# Designing a nanobody against a pyridoxamine 5'-phosphate oxidase family protein

The target is a pyridoxamine 5'-phosphate oxidase family protein from a Chloroflexota bacterium.

Target sequence: MDTPSVVKEFLAAHSTLTLATVNAHGMPQSAPLFFAAQDDGSLVFVSSAKSDHSLNVAATGRAAATVHHETWNWNEIAGVQMEGEVRLIPAGLEREKAWDAYSAKFPFVTEFESEVSRSEFYRFVPTWLRWIDNRVQFGFRQEVALRPPQPVTSGPGEQGNEG

Starting nanobody, numbered sequentially: QVQLVESGGGSVQAGGSLRLSCAASGYPIINLAIAWFRQAPGKGDERVAVILGYFDVANYADSVKGRFTISQDNAKNTVYLQMNSLKPEDTALYYCASTGMRYGPDEYENWGQGTQVTVSS

The predicted pose of the binder on its target:
Amino acid sequence: MDTPSVVKEFLAAHSTLTLATVNAHGMPQSAPLFFAAQDDGSLVFVSSAKSDHSLNVAATGRAAATVHHETWNWNEIAGVQMEGEVRLIPAGLEREKAWDAYSAKFPFVTEFESEVSRSEFYRFVPTWLRWIDNRVQFGFRQEVALRPPQPVTSGPGEQGNEG
Amino acid sequence: QVQLVESGGGSVQAGGSLRLSCAASGYPIINLAIAWFRQAPGKGDERVAVILGYFDVANYADSVKGRFTISQDNAKNTVYLQMNSLKPEDTALYYCASTGMRYGPDEYENWGQGTQVTVSS
């Protein structure tokens, strides 16, 4: 299945995700990151390759991510819980597309294109998600197994397997 | 609610230096763009410097490039403007402004009240 439209709209309306990763000792770690969604349903974010979550991702290729609506009202709880694969985006066309998505969501970065577009971009590809939305009804949830992107084979870089 | 308070203004002779501070509260500066503006008598506002906190990158007006430096101290949640080689035309009310990553360079949400800088010949 593809990402539901309500989830795409929710992700577009929120600036940060919390990325959860596991270190070499099995300990979970989390960090908030600004992100943008790409047309293929993947999420892109910028981080130092030396951060804990980047090191964890380099070792495992996996992460969980959440985006939520902050509220003190239980009737307004809404959020996305995701599991997926994550890797560093290599220089070239893929990074240019990540920059296009990122700068469209965060237009202030366009003044700093030369500095930010060359940053270490990461791609998170969700393979499973849970949508939670108490605004529909108390306890409303929808779980989706997502179809991974399936490239047409024409070259090694098109599968997004470089990390 | 982001609040911004400027300090460090004053009088100085041409060629001198001053350091302005913009202390932010209510939100981390790493998640903001923070700019210094100035308004000289009879002139409109001029953005003299801007820092994008998360990336720690800065840009400057041509009129101050090479003389002014914007920087941040995340532990103190404060942005600085180091002004060197000051000229009489730098005389102005200096104030900082902030905006979130959602907005473009023309849109600032929060403004300080300003600090006066006077540069005498």
């Amino acid at each position: 299945m593809d990402t539901p439209s309500v989830v795409k709209e929710f992700l577009a309306a929120h600036s940060t995700l919390t990325l959860a990763t596991v270190n070499a000792h099995g300990m979970p770690q989390s960090a908030p990151l600004f992100f943008a969604a790409q047309d293929d349903g993947s999420l892109v974010f910028v981080s130092s390759a030396k951060s804990d979550h980047s090191l964890n991702v380099a070792a495992t290729g996996r992460a969980a991510a959440t985006v939520h609506h902050e509220t003190w009202n239980w009737n307004e709880i809404a959020g996305v819980q995701m599991e997926g694969e994550v890797r560093l985006i290599p220089a070239g066309l893929e990074r240019e597309k990540a920059w296009d998505a990122y700068s469209a969501k965060f237009p202030f970065v366009t003044e700093f294109e030369s500095e930010v577009s060359r940053s270490e971009f990461y791609r998170f590809v969700p393979t499973w998600l849970r949508w939670i939305d108490n605004r529909v009804q108390f306890g409303f949830r929808q779980e989706v197994a997502l179809r991974p992107p399936q490239p047409v084979t024409s070259g090694p870089g098109e599968q997004g397997n470089e990390g | 609610q982001v609040q911004l308070v400027e300090s460090g203004g004053g009088s100085v002779q041409a060629g001198g230096s001053l350091r302005l501070s913009c202390a932010a509260s209510g939100y981390p500066i790493i998640n903001l763009a923070i700019a210094w503006f100035r308004q000289a008598p009879g002139k409109g506002d001029e953005r003299v410097a801007v820092i994008l906190g998360y990336f720690d990158v800065a840009n400057y007006a041509d009129s101050v490039k090479g003389r002014f430096t914007i920087s941040q101290d995340n532990a103190k949640n404060t942005v600085y403007l180091q002004m060197n080689s000051l000229k009489p035309e730098d005389t102005a009310l200096y104030y900082c402004a902030s905006t979130g990553m959602r907005y473009g360079p023309d849109e600032y949400e929060n403004w300080g009240q300003g600090t006066q800088v006077t540069v005498s010949s």

All structures and binding outcomes here are computational predictions, and none has been measured.

## The CDR2 and CDR3 loops

Q: The binder's Y54, in CDR2, rests on target F34, and its P105, in CDR3, on target F108. Does Y54P+P105L make it less sticky?

A: Yes, it is predicted to be far less sticky, so the starting sequence remains the working design. No reliable pose emerges. Proline may distort CDR2, or leucine may crowd target F108.

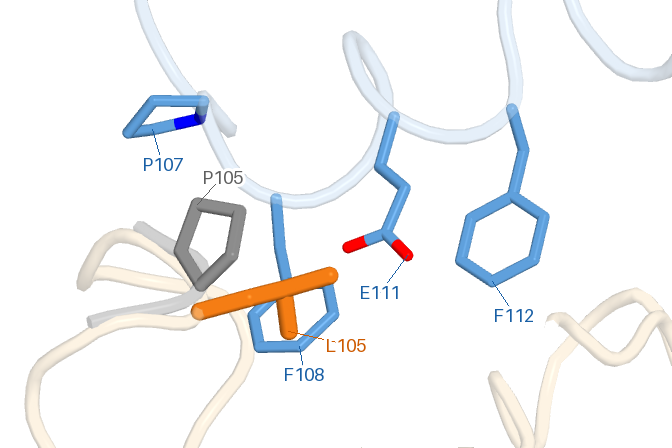
P105L laid onto the earlier pose, with the old side chain gray, the new one orange, and target P107, F108, E111 and F112 blue. Only one of the repeated predictions is pictured each time, with dashes for its possible hydrogen bonds; only those that persist from model to model count as bonds in the text.

Q: The binder's F55, in CDR2, nestles among target V46, Y102 and V116. How does F55A affect the thermodynamic favourability of binding?

A: Predicted favourability drops steeply, and the mutant has no convincing pose. Alanine's methyl group is probably too small to fill this hydrophobic pocket.

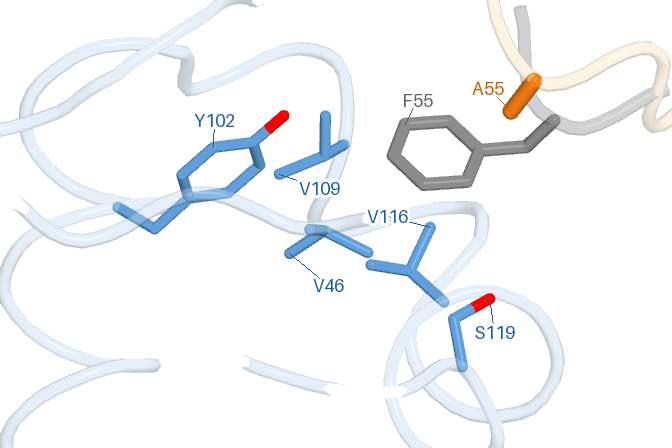
F55A with target V46, Y102, V109, V116 and S119.

Q: In CDR2, N59 hydrogen-bonds to target E111 and touches target F112, while CDR3's Y108 meets target F108. True or false: N59W+Y108L changes binding very little.

A: False; predicted binding deteriorates badly. The pose is uncertain, but a bulky tryptophan may not suit the short amide's site, and leucine gives up an aromatic pairing.

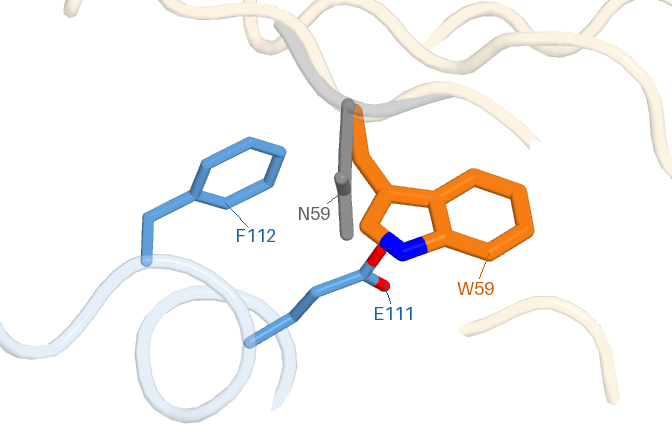
N59W laid onto the earlier pose, beside target E111 and F112.

Q: The binder's R102, in CDR3, only grazes target K105 and P107. How does binding shift, if at all, with R102N?

A: Predicted binding shifts upward, and this mutant becomes the working design. The asparagine lightly brushes target K105, F106 and P107, which explains little. Removing a positive charge near the lysine may ease repulsion.

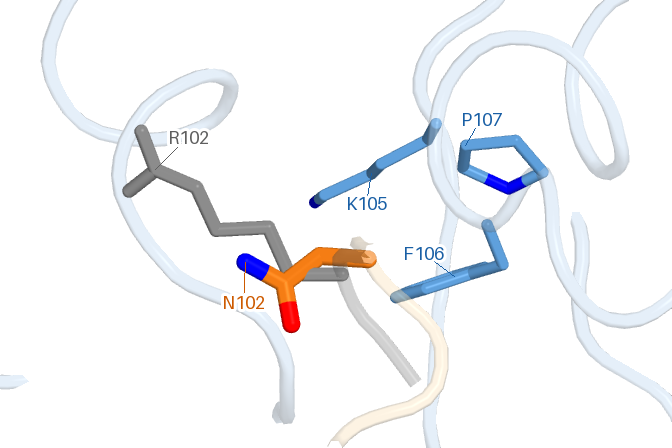
R102N beside target K105, F106 and P107.

Q: CDR2's V57 lies against target F112 and E115, while CDR3's G104 skims target P107 and F108. Is binding lost with V57Y+G104R?

A: No, predicted binding improves, and both changes join the working design. The tyrosine keeps valine's partners and reaches target V116, while the arginine stays peripheral. Binder V50 now touches target E111, and binder N59 gains a hydrogen bond to that glutamate's backbone. The ring's broader coverage is a plausible cause, though neither change is tested alone.

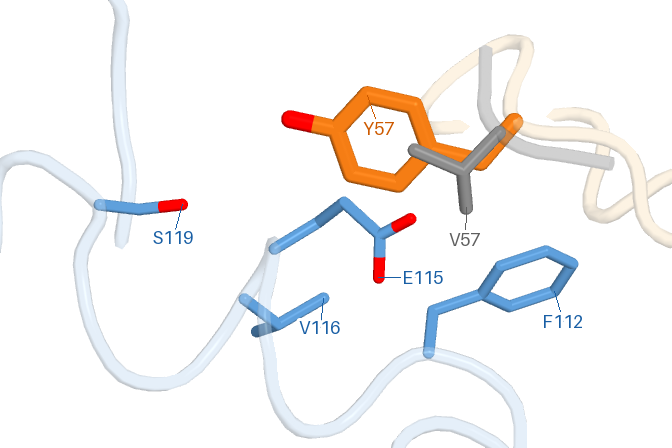
V57Y with target F112, E115, V116 and S119.

## Around target F108, F34 and E111

Q: CDR1's A33 sits against target F108, and CDR3's R104 makes glancing contact with target P107 and F108. Would A33P+R104P help or hurt the interaction?

A: It is predicted to hurt greatly, and no dependable pose remains. Proline restricts the backbone, so a loop may lose its shape, but this pair alone cannot show which.

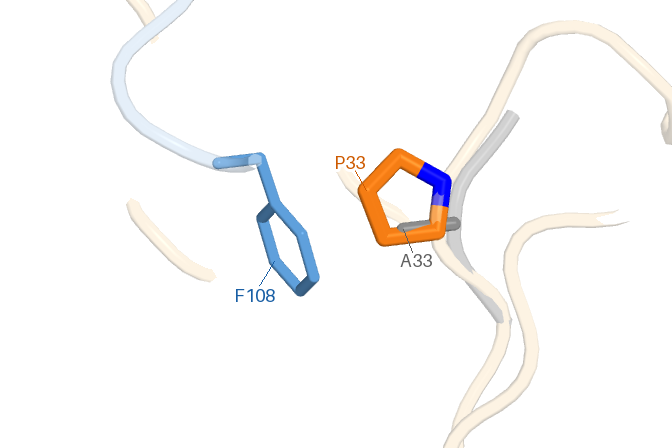
A33P laid onto the earlier pose, next to target F108.

Q: Binder Y54 touches target F34, while binder N59 hydrogen-bonds to target E111 and leans on target F112. Does Y54V+N59G make the binder less sticky?

A: Yes, much less sticky in the prediction. Valine still reaches target F34, but glycine loses the hydrogen bonds and hardly meets target F112. Nearby, binder V50 trades target E111 for F112, and binder L52 leaves target V109. The missing hydrogen bonds may matter, as may the missing ring.

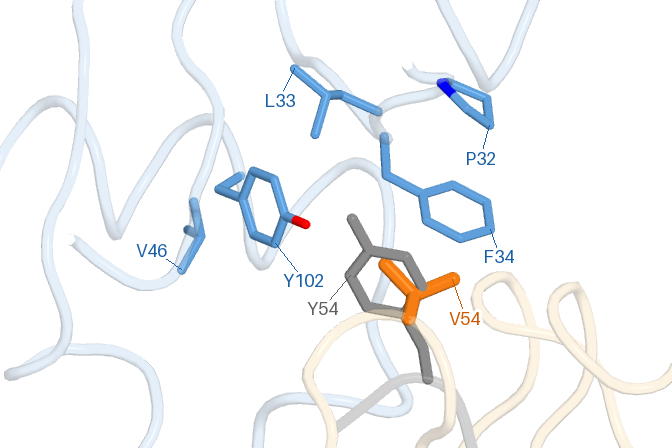
Y54V with target P32, L33, F34, V46 and Y102.

Q: CDR3's Y103 forms a backbone-to-backbone hydrogen bond with target F108. What does Y103R do to the thermodynamic favourability of binding?

A: Computed favourability is about the same, so the working design stays as it is. Arginine makes the same bond, which needs no particular side chain and probably explains the tolerance.

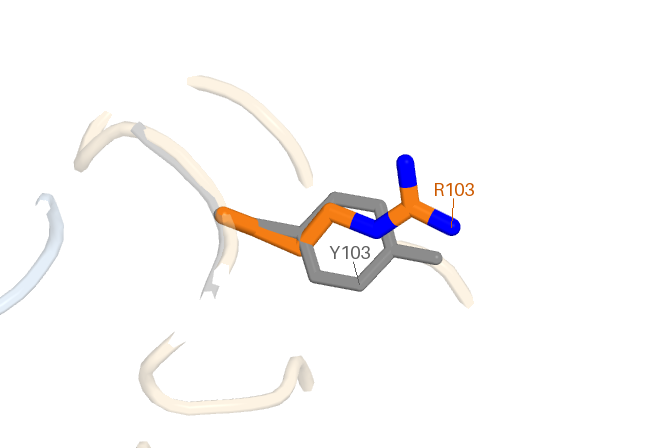
Y103R, with no target residue close enough to draw.

Q: In CDR2, V50 contacts target F108 and E111, and Y57 covers target F112, E115 and V116. True or false: V50Y+Y57L makes little difference to binding.

A: False; modelled binding is far worse, with no trustworthy pose. Tyrosine may overfill the valine's space, and leucine may cover less of the target than the ring it replaces.

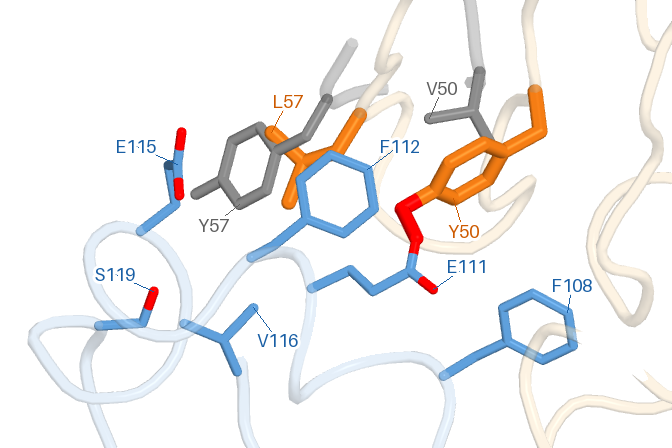
V50Y+Y57L with target F108, E111, F112, E115 and V116.

Q: Binder Y54 lies on target F34, and binder P105 now meets both target F108 and E111. Which way, if any, does binding shift with Y54K+P105Y?

A: Sharply downward, by prediction. The mutant cannot be placed with confidence. Lysine brings charge to a hydrophobic patch and tyrosine adds bulk at a compact site, so either could be responsible.

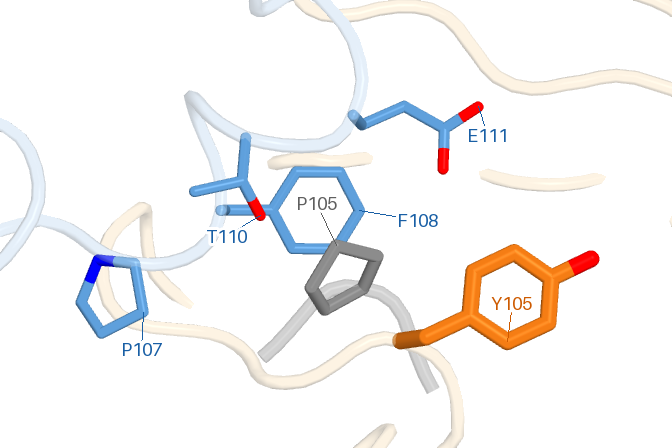
P105Y laid onto the earlier pose, near target P107, F108, T110 and E111.

Q: Binder Y54 contacts target F34, and binder N59 engages target E111 and F112. Is binding lost with Y54M+N59G?

A: Yes, predicted binding declines heavily, and the pose is unresolved. Methionine is hydrophobic but lacks a flat ring. Both mutants containing N59G fare poorly, yet both also replace binder Y54, so the effects cannot be separated.

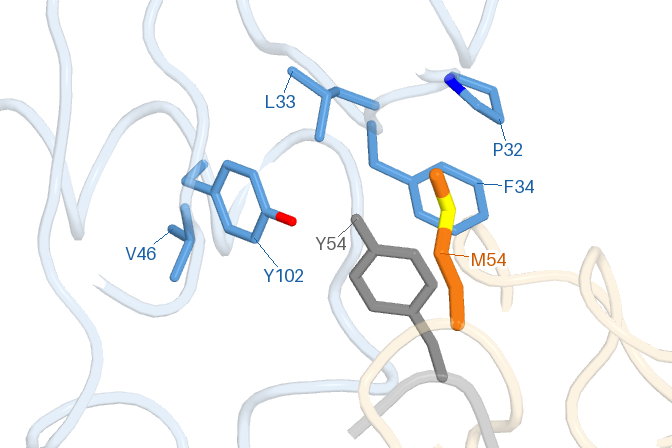
Y54M with target P32, L33, F34, V46 and Y102.

Q: CDR3's P105 and Y108 both press against target F108, and the proline also meets target E111. Would P105W+Y108L help or hurt?

A: It hurts predicted binding severely, leaving no credible pose. Enlarging one neighbour of target F108 while shrinking another probably spoils the fit around that ring.

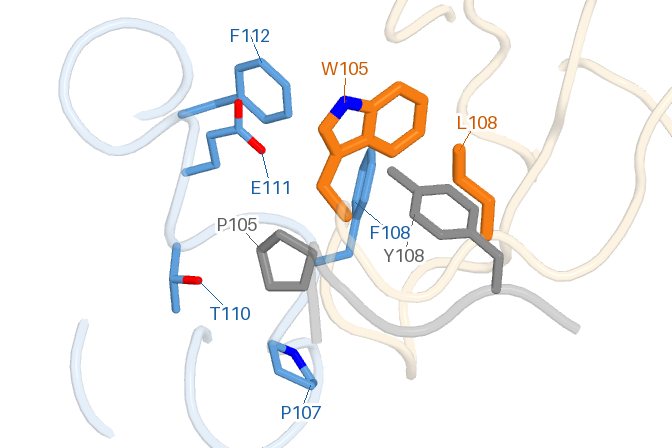
P105W+Y108L with target P107, F108, T110, E111 and F112.

Q: Binder A33 touches target F108, and binder Y103 hydrogen-bonds to that residue's backbone. With A33P+Y103R, does the binder become less sticky?

A: No, it is predicted to be stickier, and both changes enter the working design. Both positions keep their contacts with target F108. Binder Y54 gains a hydrogen bond to the backbone of target F34, while binder L52 loses touch with target V109.

Since Y103R alone makes little difference, the proline may help by stiffening CDR1, perhaps in concert with the arginine. This also makes R104P the likelier problem in A33P+R104P.

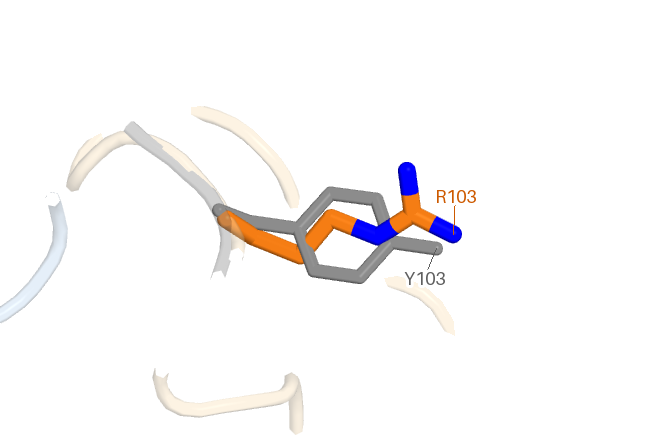
Y103R in the double mutant, with no target residue near enough to show.

## The target's aromatic surface and the V46, Y102 and V116 pocket

Q: CDR3's M101 lies across target F34 and F106 and shares a backbone hydrogen bond with target F108. Binder P105 contacts target F108 and E111. How does M101L+P105W affect the favourability of binding?

A: Computed favourability falls a long way. Leucine keeps methionine's contacts, but tryptophan retains only target E111, and binder N59 loses its bond to that residue's backbone. This points toward the tryptophan without clearing the leucine.

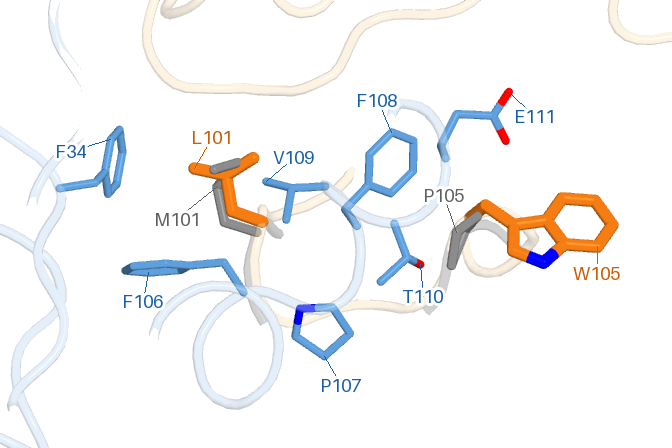
M101L+P105W with target residues including F34, F106, F108 and E111.

Q: Binder F55 occupies the pocket lined by target V46, Y102 and V116. True or false: F55W changes binding very little.

A: False; predicted binding deteriorates greatly, and no clear pose is found. Tryptophan is aromatic too, but its larger ring system probably does not fit.

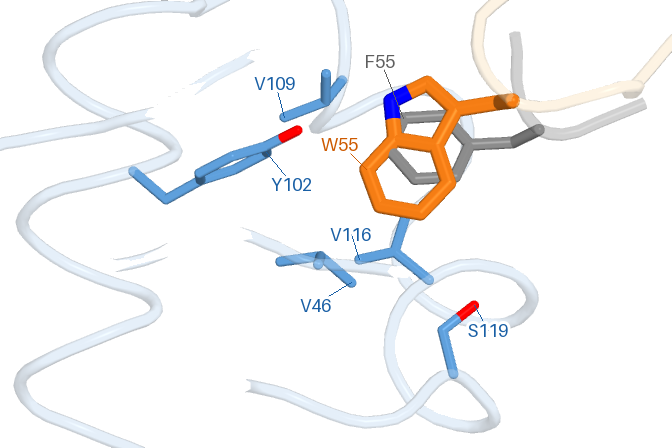
F55W with target V46, Y102, V109, V116 and S119.

Q: Binder M101 meets target F34 and F106 and bonds through its backbone to target F108. How, if at all, does binding shift with M101P?

A: Modelled binding shifts far downward, without a reliable pose. Proline lacks both methionine's reach and a backbone NH, so it may disrupt the packing and the loop's hydrogen bonding together.

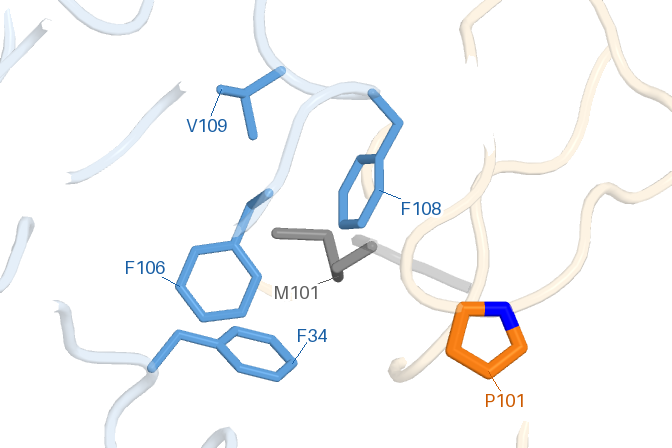
M101P with target F34, F106, F108 and V109.

Q: Binder N59 hydrogen-bonds to target E111 and rests on target F112, while CDR3's T99 adjoins target F108. Is binding lost with N59L+T99I?

A: Yes, a large decline is predicted, and the binder's placement is uncertain. Leucine resembles asparagine in size, but its side chain cannot form hydrogen bonds. Isoleucine may also crowd target F108.

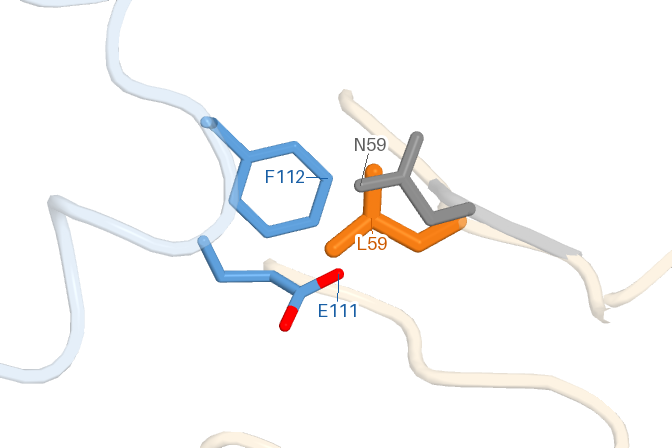
N59L laid onto the earlier pose, beside target E111 and F112.

Q: The ring of binder F55 sits between target V46, Y102 and V116. Would F55V help or hurt the interaction?

A: It is predicted to hurt badly. The pose shifts, and the valine finds no stable contact with the target. This short, branched side chain probably cannot reach far enough into the pocket.

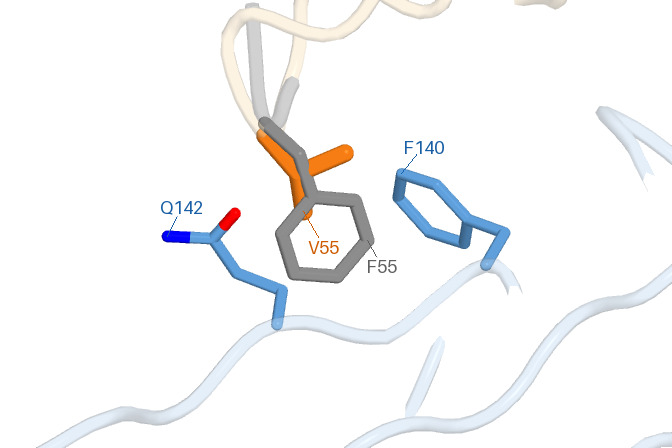
F55V with the old binder laid onto the new pose, near target F140 and Q142.

## The whole interface

The best design carries A33P+V57Y+R102N+Y103R+G104R and is predicted to bind far better than the start, with a confidently modelled interface.

Final sequence: QVQLVESGGGSVQAGGSLRLSCAASGYPIINLPIAWFRQAPGKGDERVAVILGYFDYANYADSVKGRFTISQDNAKNTVYLQMNSLKPEDTALYYCASTGMNRRPDEYENWGQGTQVTVSS

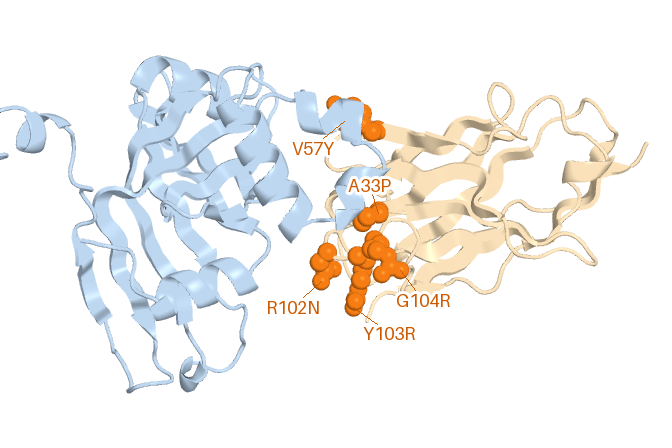
The final complex, with the target pale blue, the binder pale orange and side chains that differ from the start as orange spheres.

The predictions favour a close fit to the target's hydrophobic surface. The clearest preference is phenylalanine at binder position 55, in the pocket of target V46, Y102 and V116. Alanine, valine and tryptophan each do far worse.

Around target F108, they favour compact binder residues, P33, V50, T99 and P105, alongside the binder's aromatic Y108 and backbone hydrogen bonds from its M101 and R103. Binder Y54 and M101 cover target F34, while the broad ring of binder Y57 spans target F112, E115 and V116. Target E111 takes polar partners: hydrogen bonds from binder N59 and a salt bridge from framework R47, which is never varied. Many of these preferences rest on paired changes and are less certain.

At the rim, the predictions prefer neutral asparagine to arginine at binder position 102 and tolerate arginine at 103 and 104. They argue against extra bulk around target F108, losing the binder's ring at 54 or amide at 59, and placing proline at binder position 101 or, probably, 104.